Side-chain swaps in a minibinder against a HigA-family antidote protein

The target is the addiction module antidote protein, HigA family, from candidate division SR1 bacterium.

Target sequence: MKYEHPGVGLEMTLDNLNISQKQFAEIVGKSPTEVNHIINGRRAITPDWAFRICAVFGGKPSVWLSLQAKYDEQEYKNSLKYPQFLEIQKKAKKLIPSFA

Starting minibinder, 82 residues: EEEPDEDDGPESAEEREERREREKARALRRFLRILEWFRGTLVNFAKDMRSDEDSEEYFDLYDFFREMIERALAKLDEAASR

Predicted structure:
């Protein structure tokens, strides 16, 4: 595994600042269950989540989105869908030989 | 030594020292965990970089981790100085 789910970063940030998941959920207008799902990697950090996180802690929402994108790309490569990507790539190379 | 006192009584000198050691250990584990995540993420990102746009993203990721590491180090210093 090259990239961890960015929810671990939310957990670490809360721990660094001594803020509980419940306190954070209250501040951002979400439930503690939703926060827990982000932290455990069961739910993606969407743009909405990235902005809510940064509204509290500062920083750039794009960083959270980049971490999520790297994780999602990794998970796709490890999924049963990856052979479909390779097949599309082969077809594209035949259509546009200069890409070969 | 006597059993730890869990009641409302004041913390003994021995109990205080044990608590301080546990706090130091916890702070160290947190710091090392963040370093592990930083190393794994940035090493892999550097291997995947292909453009100037990737360089800007790399720098933003570096700043993100630097701030998190600095906060964790400050907590470790606080635990060590108590």
């Amino acid at each position: 595994m090259k990239y961890e789910h960015p929810g671990v970063g939310l957990e670490m940030t809360l721990d660094n600042l001594n803020i509980s998941q419940k306190q954070f959920a209250e501040i951002v207008g979400k439930s503690p269950t939703e926060v827990n799902h982000i932290i455990n990697g069961r739910r993606a950090i969407t743009p909405d989540w990235a902005f809510r996180i940064c509204a509290v802690f500062g920083g750039k929402p794009s960083v959270w989105l980049s971490l999520q994108a790297k994780y999602d790309e990794q998970e796709y490569k490890n999924s049963l869908k990856y052979p479909q990507f390779l097949e599309i790539q082969k077809k594209a190379k035949k259509l546009i030989p200069s890409f070969a | 030594e006597e059993e730890p006192d869990e009641d409302d009584g004041p913390e003994s000198a021995e109990e205080r020292e044990e608590r301080r050691e546990r706090e130091k250990a916890r702070a160290l584990r947190r710091f090392l965990r963040i370093l592990e995540w930083f190393r794994g993420t940035l090493v892999n990102f550097a291997k995947d970089m292909r453009s100037d746009e990737d360089s800007e993203e790399y720098f933003d990721l570096y700043d993100f981790f630097r701030e998190m590491i600095e906060r964790a180090l400050a907590k470790l210093d606080e635990a060590a100085s108590r």

All structures and binding outcomes described here come from computation, and none has been measured.

The first variant, N44A/M68L, is a predicted gain over the starting design. On binder helix 1, N44 lies against the target's K2 and Y3 and hydrogen bonds to the K2 backbone. Alanine gives up K2 but keeps the packing and backbone hydrogen bond with Y3. On helix 2, L68 does what methionine did, resting on target M12 with a backbone hydrogen bond to target N16. The contacts from position 44 to K2 appear dispensable, though nothing new explains the improvement. Both swaps are kept, and this variant becomes the parent.

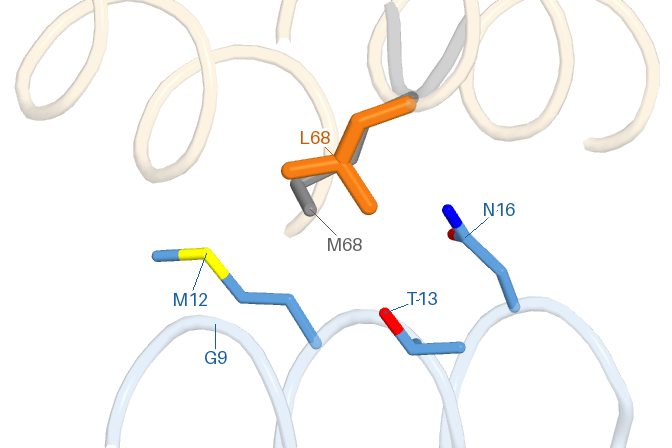
M68L beside target G9, M12, T13 and N16, with the old side chain in gray, the new one in orange and target residues in blue. In every panel, a dashed line is a polar contact in that particular model; the text goes by what most predictions agree on, which may be fewer bonds.

V43A/E57D/D60L/L68I gives a large predicted loss. In the parent, V43 on helix 1 has no consistent partner. On helix 2, E57 hydrogen bonds to target S66, D60 forms a salt bridge with target K60, and L68 sits on target M12. The variant cannot be placed reliably on the target, so its contacts are unknown. A shorter acid at 57, a missing charge at 60 or a beta-branched residue at 68 could each contribute. The parent stays.

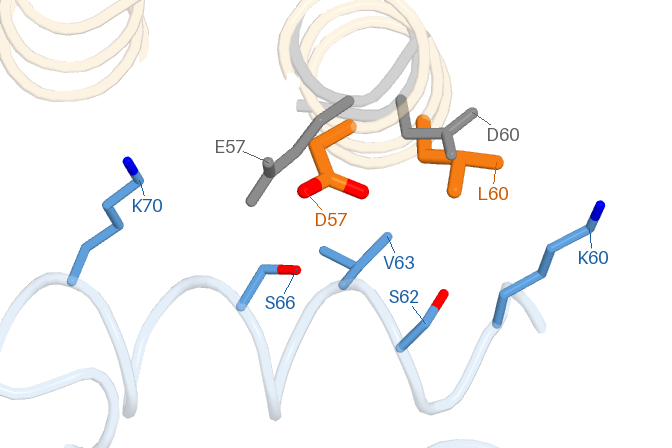
D60L and E57D with target K60, S62, V63, S66 and K70.

F31L, on helix 1, is predicted to be neutral. Neither phenylalanine nor leucine holds a contact with the target here, which suggests that the ring adds little to the interface. The swap is not carried forward.

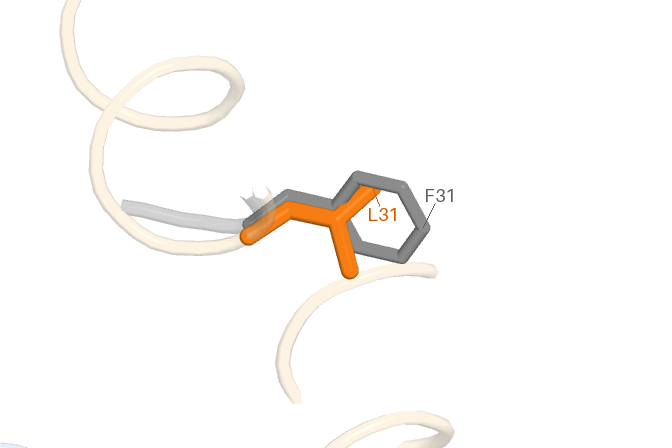
F31L, with no target residue near enough to be drawn.

With A27N/K75V, predicted binding is essentially unchanged. Position 27 on helix 1 stays clear of the target. On helix 2, valine keeps the packing of K75 against target N16 but loses its hydrogen bonds to target N18 and the D15 backbone. Binder R30 picks up a hydrogen bond to N16, so the lysine's bonds may be either minor or compensated. The parent is retained.

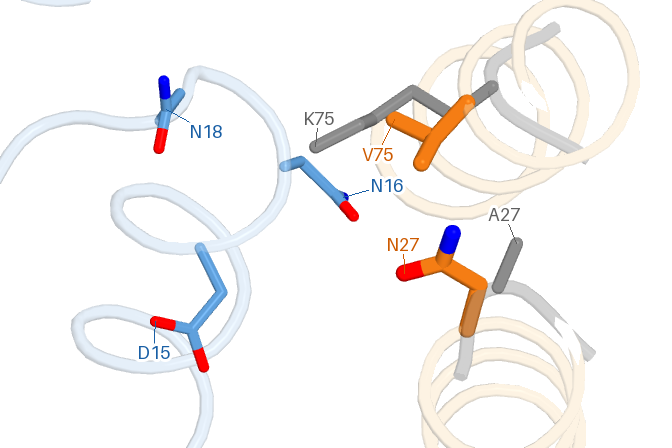
K75V and A27N with target D15, N16 and N18.

I34V/K47F/D48N/R71S is predicted to be deleterious. On helix 1, V34 still meets target M12, F47 loses a glancing contact with target M1, and N48 drops the hydrogen bond that D48 makes to target Y3. On helix 2, S71 hydrogen bonds to target N16 but no longer reaches L17 beside it. Binder R30 gains contacts with M12 and N16, while binder R33 and W37 come off M12 and A44 stops packing against Y3. A looser hold around Y3 and M12 is a plausible cause, though no single swap can be blamed. None is kept.

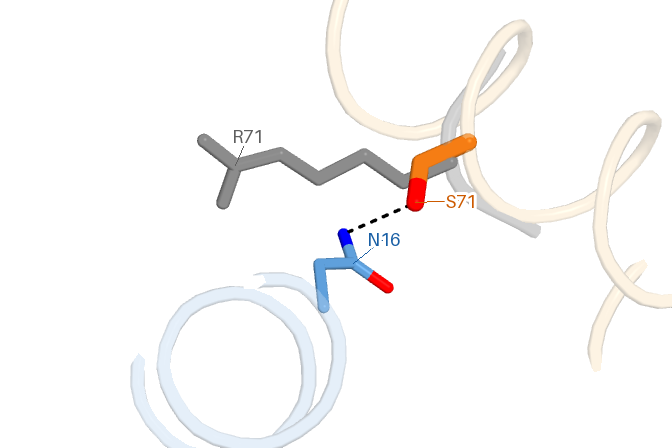
R71S beside target N16, with the old binder laid onto the new pose.

F31L/I34M/W37Y/F64L brings a predicted gain. On helix 1, the longer, flexible M34 keeps target M12 and extends to target N16, which also acquires backbone hydrogen bonds with binder R30 and L31. Y37 covers the target's E4, V8, G9 and M12 as tryptophan did, and L64 on helix 2 stays on the target's V63 and W64, but both smaller residues give up target L67. Binder L61 adds V63 and binder L68 adds target T13, whereas binder R33 loses its hold on E4 and M12, and T41 leaves target Y3. Trimming two bulky aromatics may let the helices settle better on this hydrophobic surface, although the swaps are not tested apart here except for the earlier F31L. All four enter the parent.

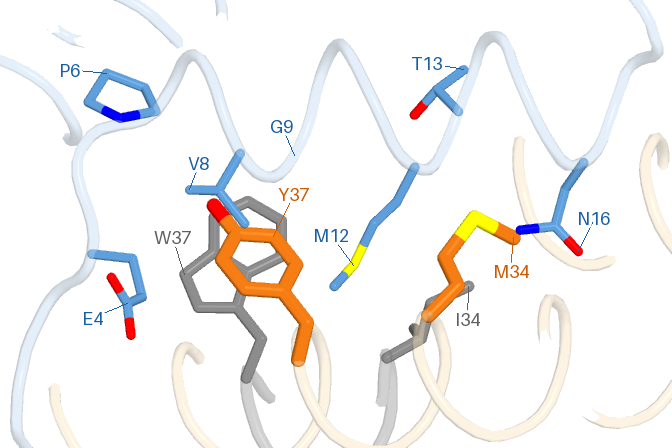
W37Y and I34M with target E4, P6, V8, G9, M12, T13 and N16.

For A27K/M34K/D48W/K75L, the result is a large predicted loss. No dependable bound structure emerges, leaving only the parent's contacts as a guide. There, A27 grazes target N16, M34 lies on target M12 and N16, and K75 rests on target L17. D48 hydrogen bonds to target Y3 and pairs with the charge of target K70. Lysine at 34 would bring a charge against a hydrophobic methionine, and tryptophan at 48 cannot form the salt bridge, so these are the likeliest causes. The variant is dropped.

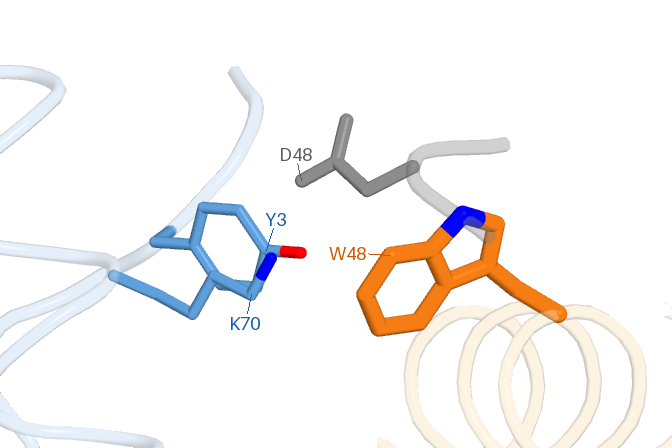
D48W with target Y3 and K70, the variant laid onto the earlier design's pose.

A27N alone makes no appreciable difference to predicted binding. Asparagine only brushes target N16, as alanine does. Binder R30 gains a hydrogen bond to target N18 without evident benefit, and the parent stands.

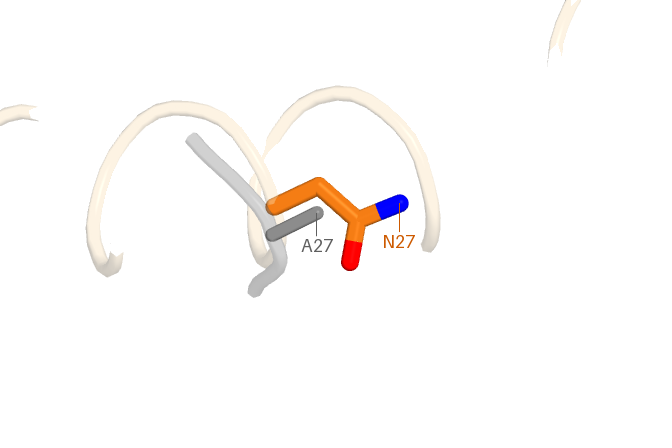
A27N, with no target residue within drawing range.

G40R/L61M is predicted to be beneficial. On helix 1, glycine has no partner, while R40 just reaches target E4. On helix 2, M61 lies on the target's V63 and L67, as leucine did. Binder E57 gains a hydrogen bond to target S66 and binder A72 meets target N16, while binder R71 stops packing against target F57. Arginine favors a helix more than glycine does and brings a positive charge near an acid, and methionine may adapt better to the hydrophobic patch. Either could account for the result, and both are carried forward.

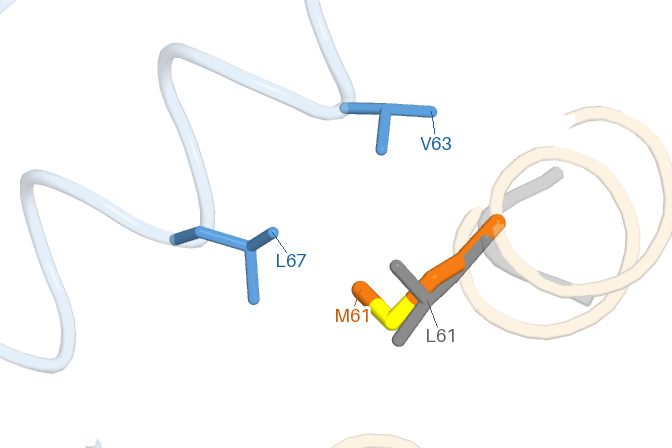
L61M with target V63 and L67.

M49I, in the binder loop between the two helices, yields a predicted gain. Neither side chain engages the target consistently, but binder D48 now packs against target K70 and binder E57 against target V63. Since this is a single swap, the credit belongs to it. The effect is probably indirect, with the more rigid isoleucine helping to position the acids on either side of the loop. I49 joins the parent.

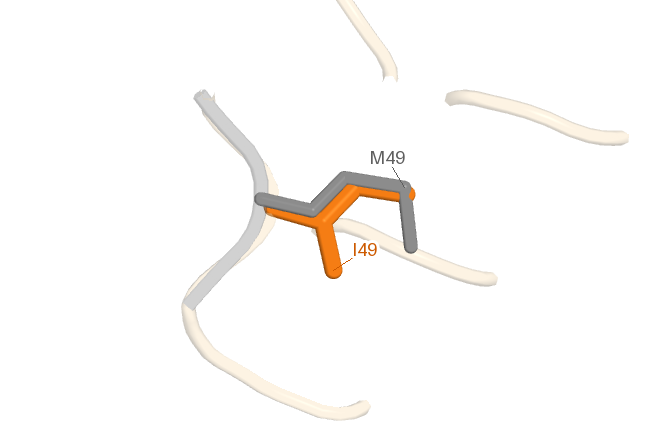
M49I, with no target residue close enough to appear.

L31I/D48L/A72G/K75E is predicted to be strongly deleterious. I31 preserves the backbone hydrogen bond to target N16. L48 still touches target K70 but loses both that salt bridge and the hydrogen bond to target Y3. On helix 2, G72 only skims N16 and target L17, while E75 keeps L17 and hydrogen bonds to target N18. Elsewhere in the binder, R71 gains L17, F45 loses its backbone hydrogen bond to Y3, and E57 leaves target S62. Removing the acid at 48 is a likely contributor, and glycine may also weaken helix 2. The parent is unchanged.

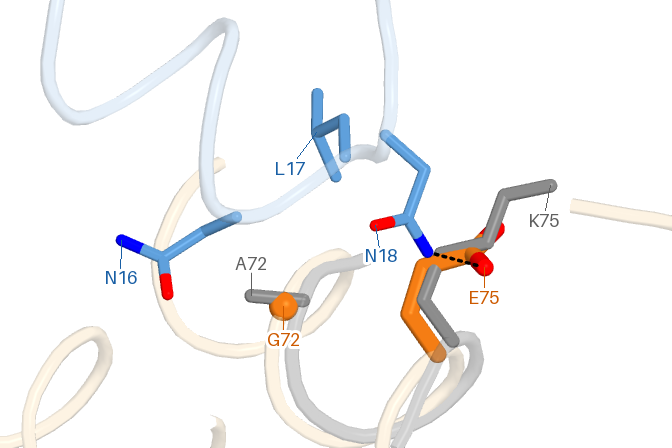
K75E and A72G with target N16, L17 and N18.

R33K/D48E/D60Q/K75L comes out about level with the parent in predicted binding. K33 on helix 1 is as marginal to target M12 as arginine was. E48 keeps the hydrogen bond to target Y3 and the salt bridge with target K70, and adds packing on Y3. Q60 stays against target K60 without the salt bridge, and L75 takes over the contact with target L17. It appears that either acid can serve at 48 and that the charge at 60 is not essential. These swaps are not adopted.

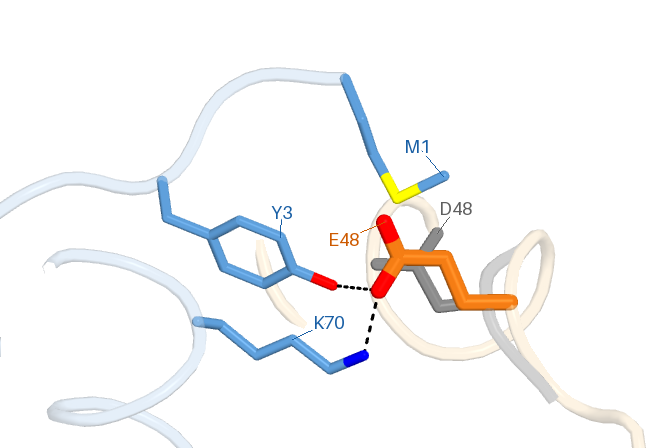
D48E with target M1, Y3 and K70.

E23R/R30Y, a pair on helix 1, produces a predicted loss. Position 23 has no lasting contact before or after. Y30 retains the backbone hydrogen bond to target N16 and adds packing on target D15, so the contacts do not explain the decline. The parent remains in place.

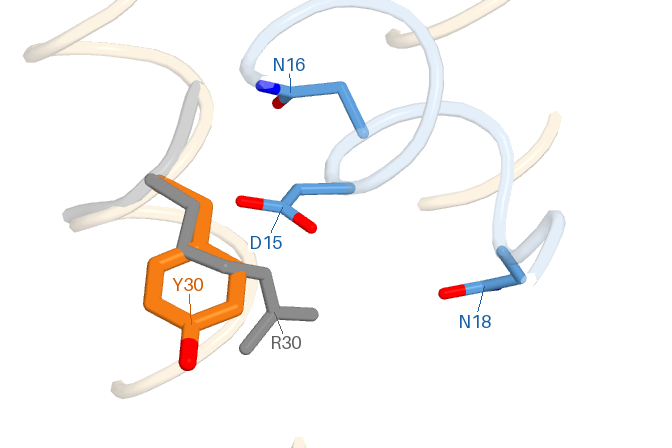
R30Y with target D15, N16 and N18.

A27N, tried on the current parent, is again predicted to be neutral. The asparagine remains at the fringe of target N16. Binder R30 adds packing on the target's D15 and N16 and a hydrogen bond to the D15 backbone, perhaps worth little because water competes for such polar groups. The swap is left out.

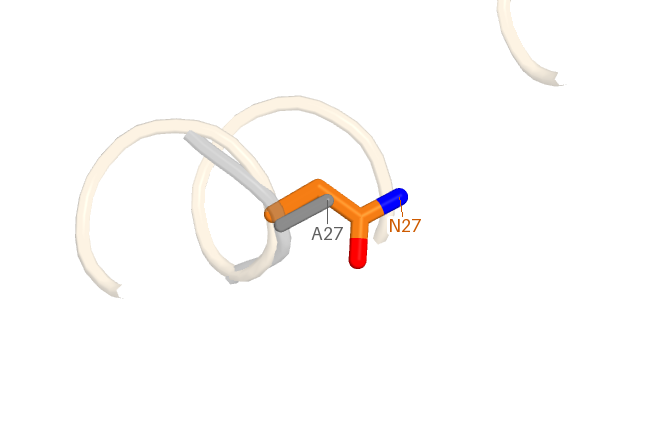
A27N, shown without target residues because none is close enough.

A27N/K75V shows neither a predicted gain nor a loss. N27 still only grazes target N16, V75 rests on target L17 as lysine does, and binder R30 makes the same extra contacts as with A27N alone. The packing at 75 seems to need only some aliphatic surface, which either residue supplies. The parent is kept.

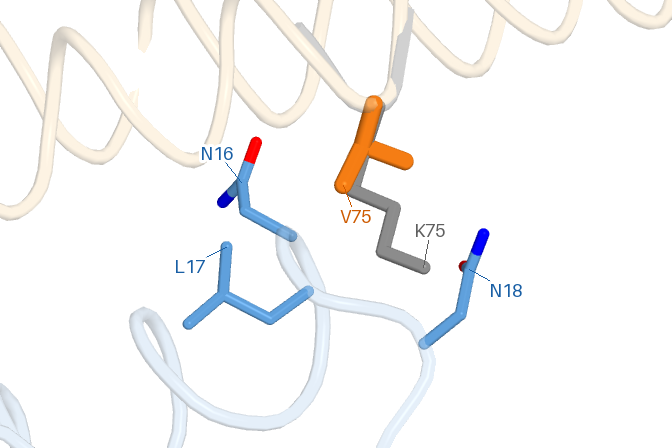
K75V with target N16, L17 and N18.

R30Y by itself is predicted to be deleterious, so the earlier loss does not require E23R. The backbone hydrogen bond to target N16 survives, and again no lost contact accounts for the result. Arginine at this position pairs with target D15 in the starting design and finds nearby polar partners in several variants, so its charge and flexibility may suit this region better than a rigid ring. R30 stays.

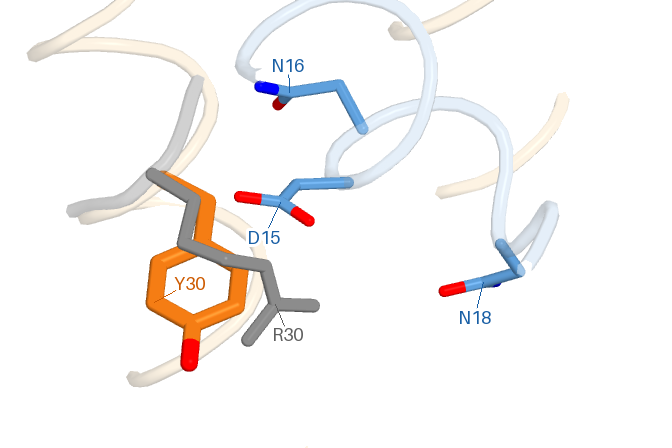
R30Y as a single swap, with target D15, N16 and N18.

D63R/R71A, on helix 2, leaves predicted binding about where it was. Position 63 is out of regular contact in both forms. A71 gives up the hydrogen bond from R71 to the backbone of target F57 and makes only faint contact with target L17, suggesting that this bond contributes little. Neither swap is kept.

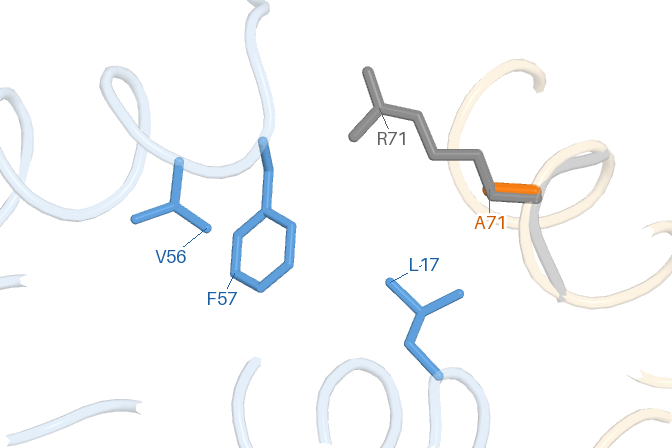
R71A with target L17, V56 and F57.

The best design overall is the parent established by M49I. It carries F31L/I34M/W37Y/G40R/N44A/M49I/L61M/F64L/M68L, has a confidently modelled interface, and represents a large predicted gain over the start.

Final sequence: EEEPDEDDGPESAEEREERREREKARALRRLLRMLEYFRRTLVAFAKDIRSDEDSEEYFDMYDLFRELIERALAKLDEAASR

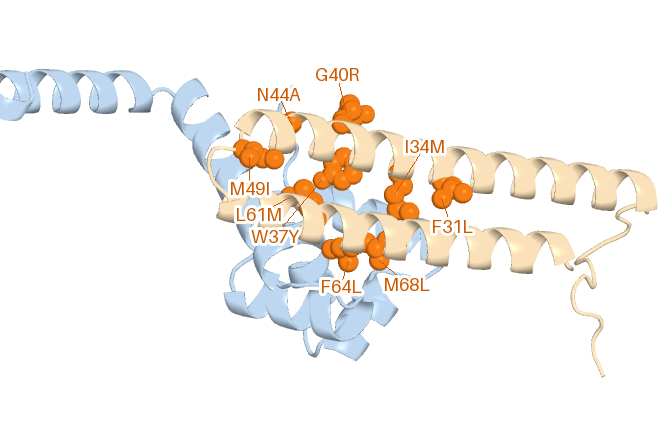
The whole final complex, with the target in pale blue, the binder in pale orange and side chains that differ from the start as orange spheres.

The predictions favor a binder that covers this target's hydrophobic surface with moderately sized side chains. From helix 1, M34 and Y37 share target M12, and T41 meets target L67. From helix 2, M61 and L64 cover the target's V63, W64 and L67, and L68 lies on its T13 and F57. The swaps at these positions, like R40 and A44, are supported only in combination. Isoleucine at loop position 49 is favored on its own, despite making no direct contact.

Around that core, the predictions favor an acid at binder position 48, either aspartate or glutamate, to engage the target's Y3 and K70. Every variant without one is a predicted loss, although each carries other swaps. Arginine is preferred to tyrosine at 30, near target D15 and N16, and binder E57 is worth retaining for its hydrogen bonds to target S62 and S66. Binder positions 27, 33, 60, 63, 71 and 75 each tolerate at least one replacement with no predicted benefit. The clearest changes to avoid are R30Y and removal of the acid at 48. On weaker evidence from combined swaps, the predictions also argue against lysine at 34, a shortened acid at 57, isoleucine at 68 and glycine at 72.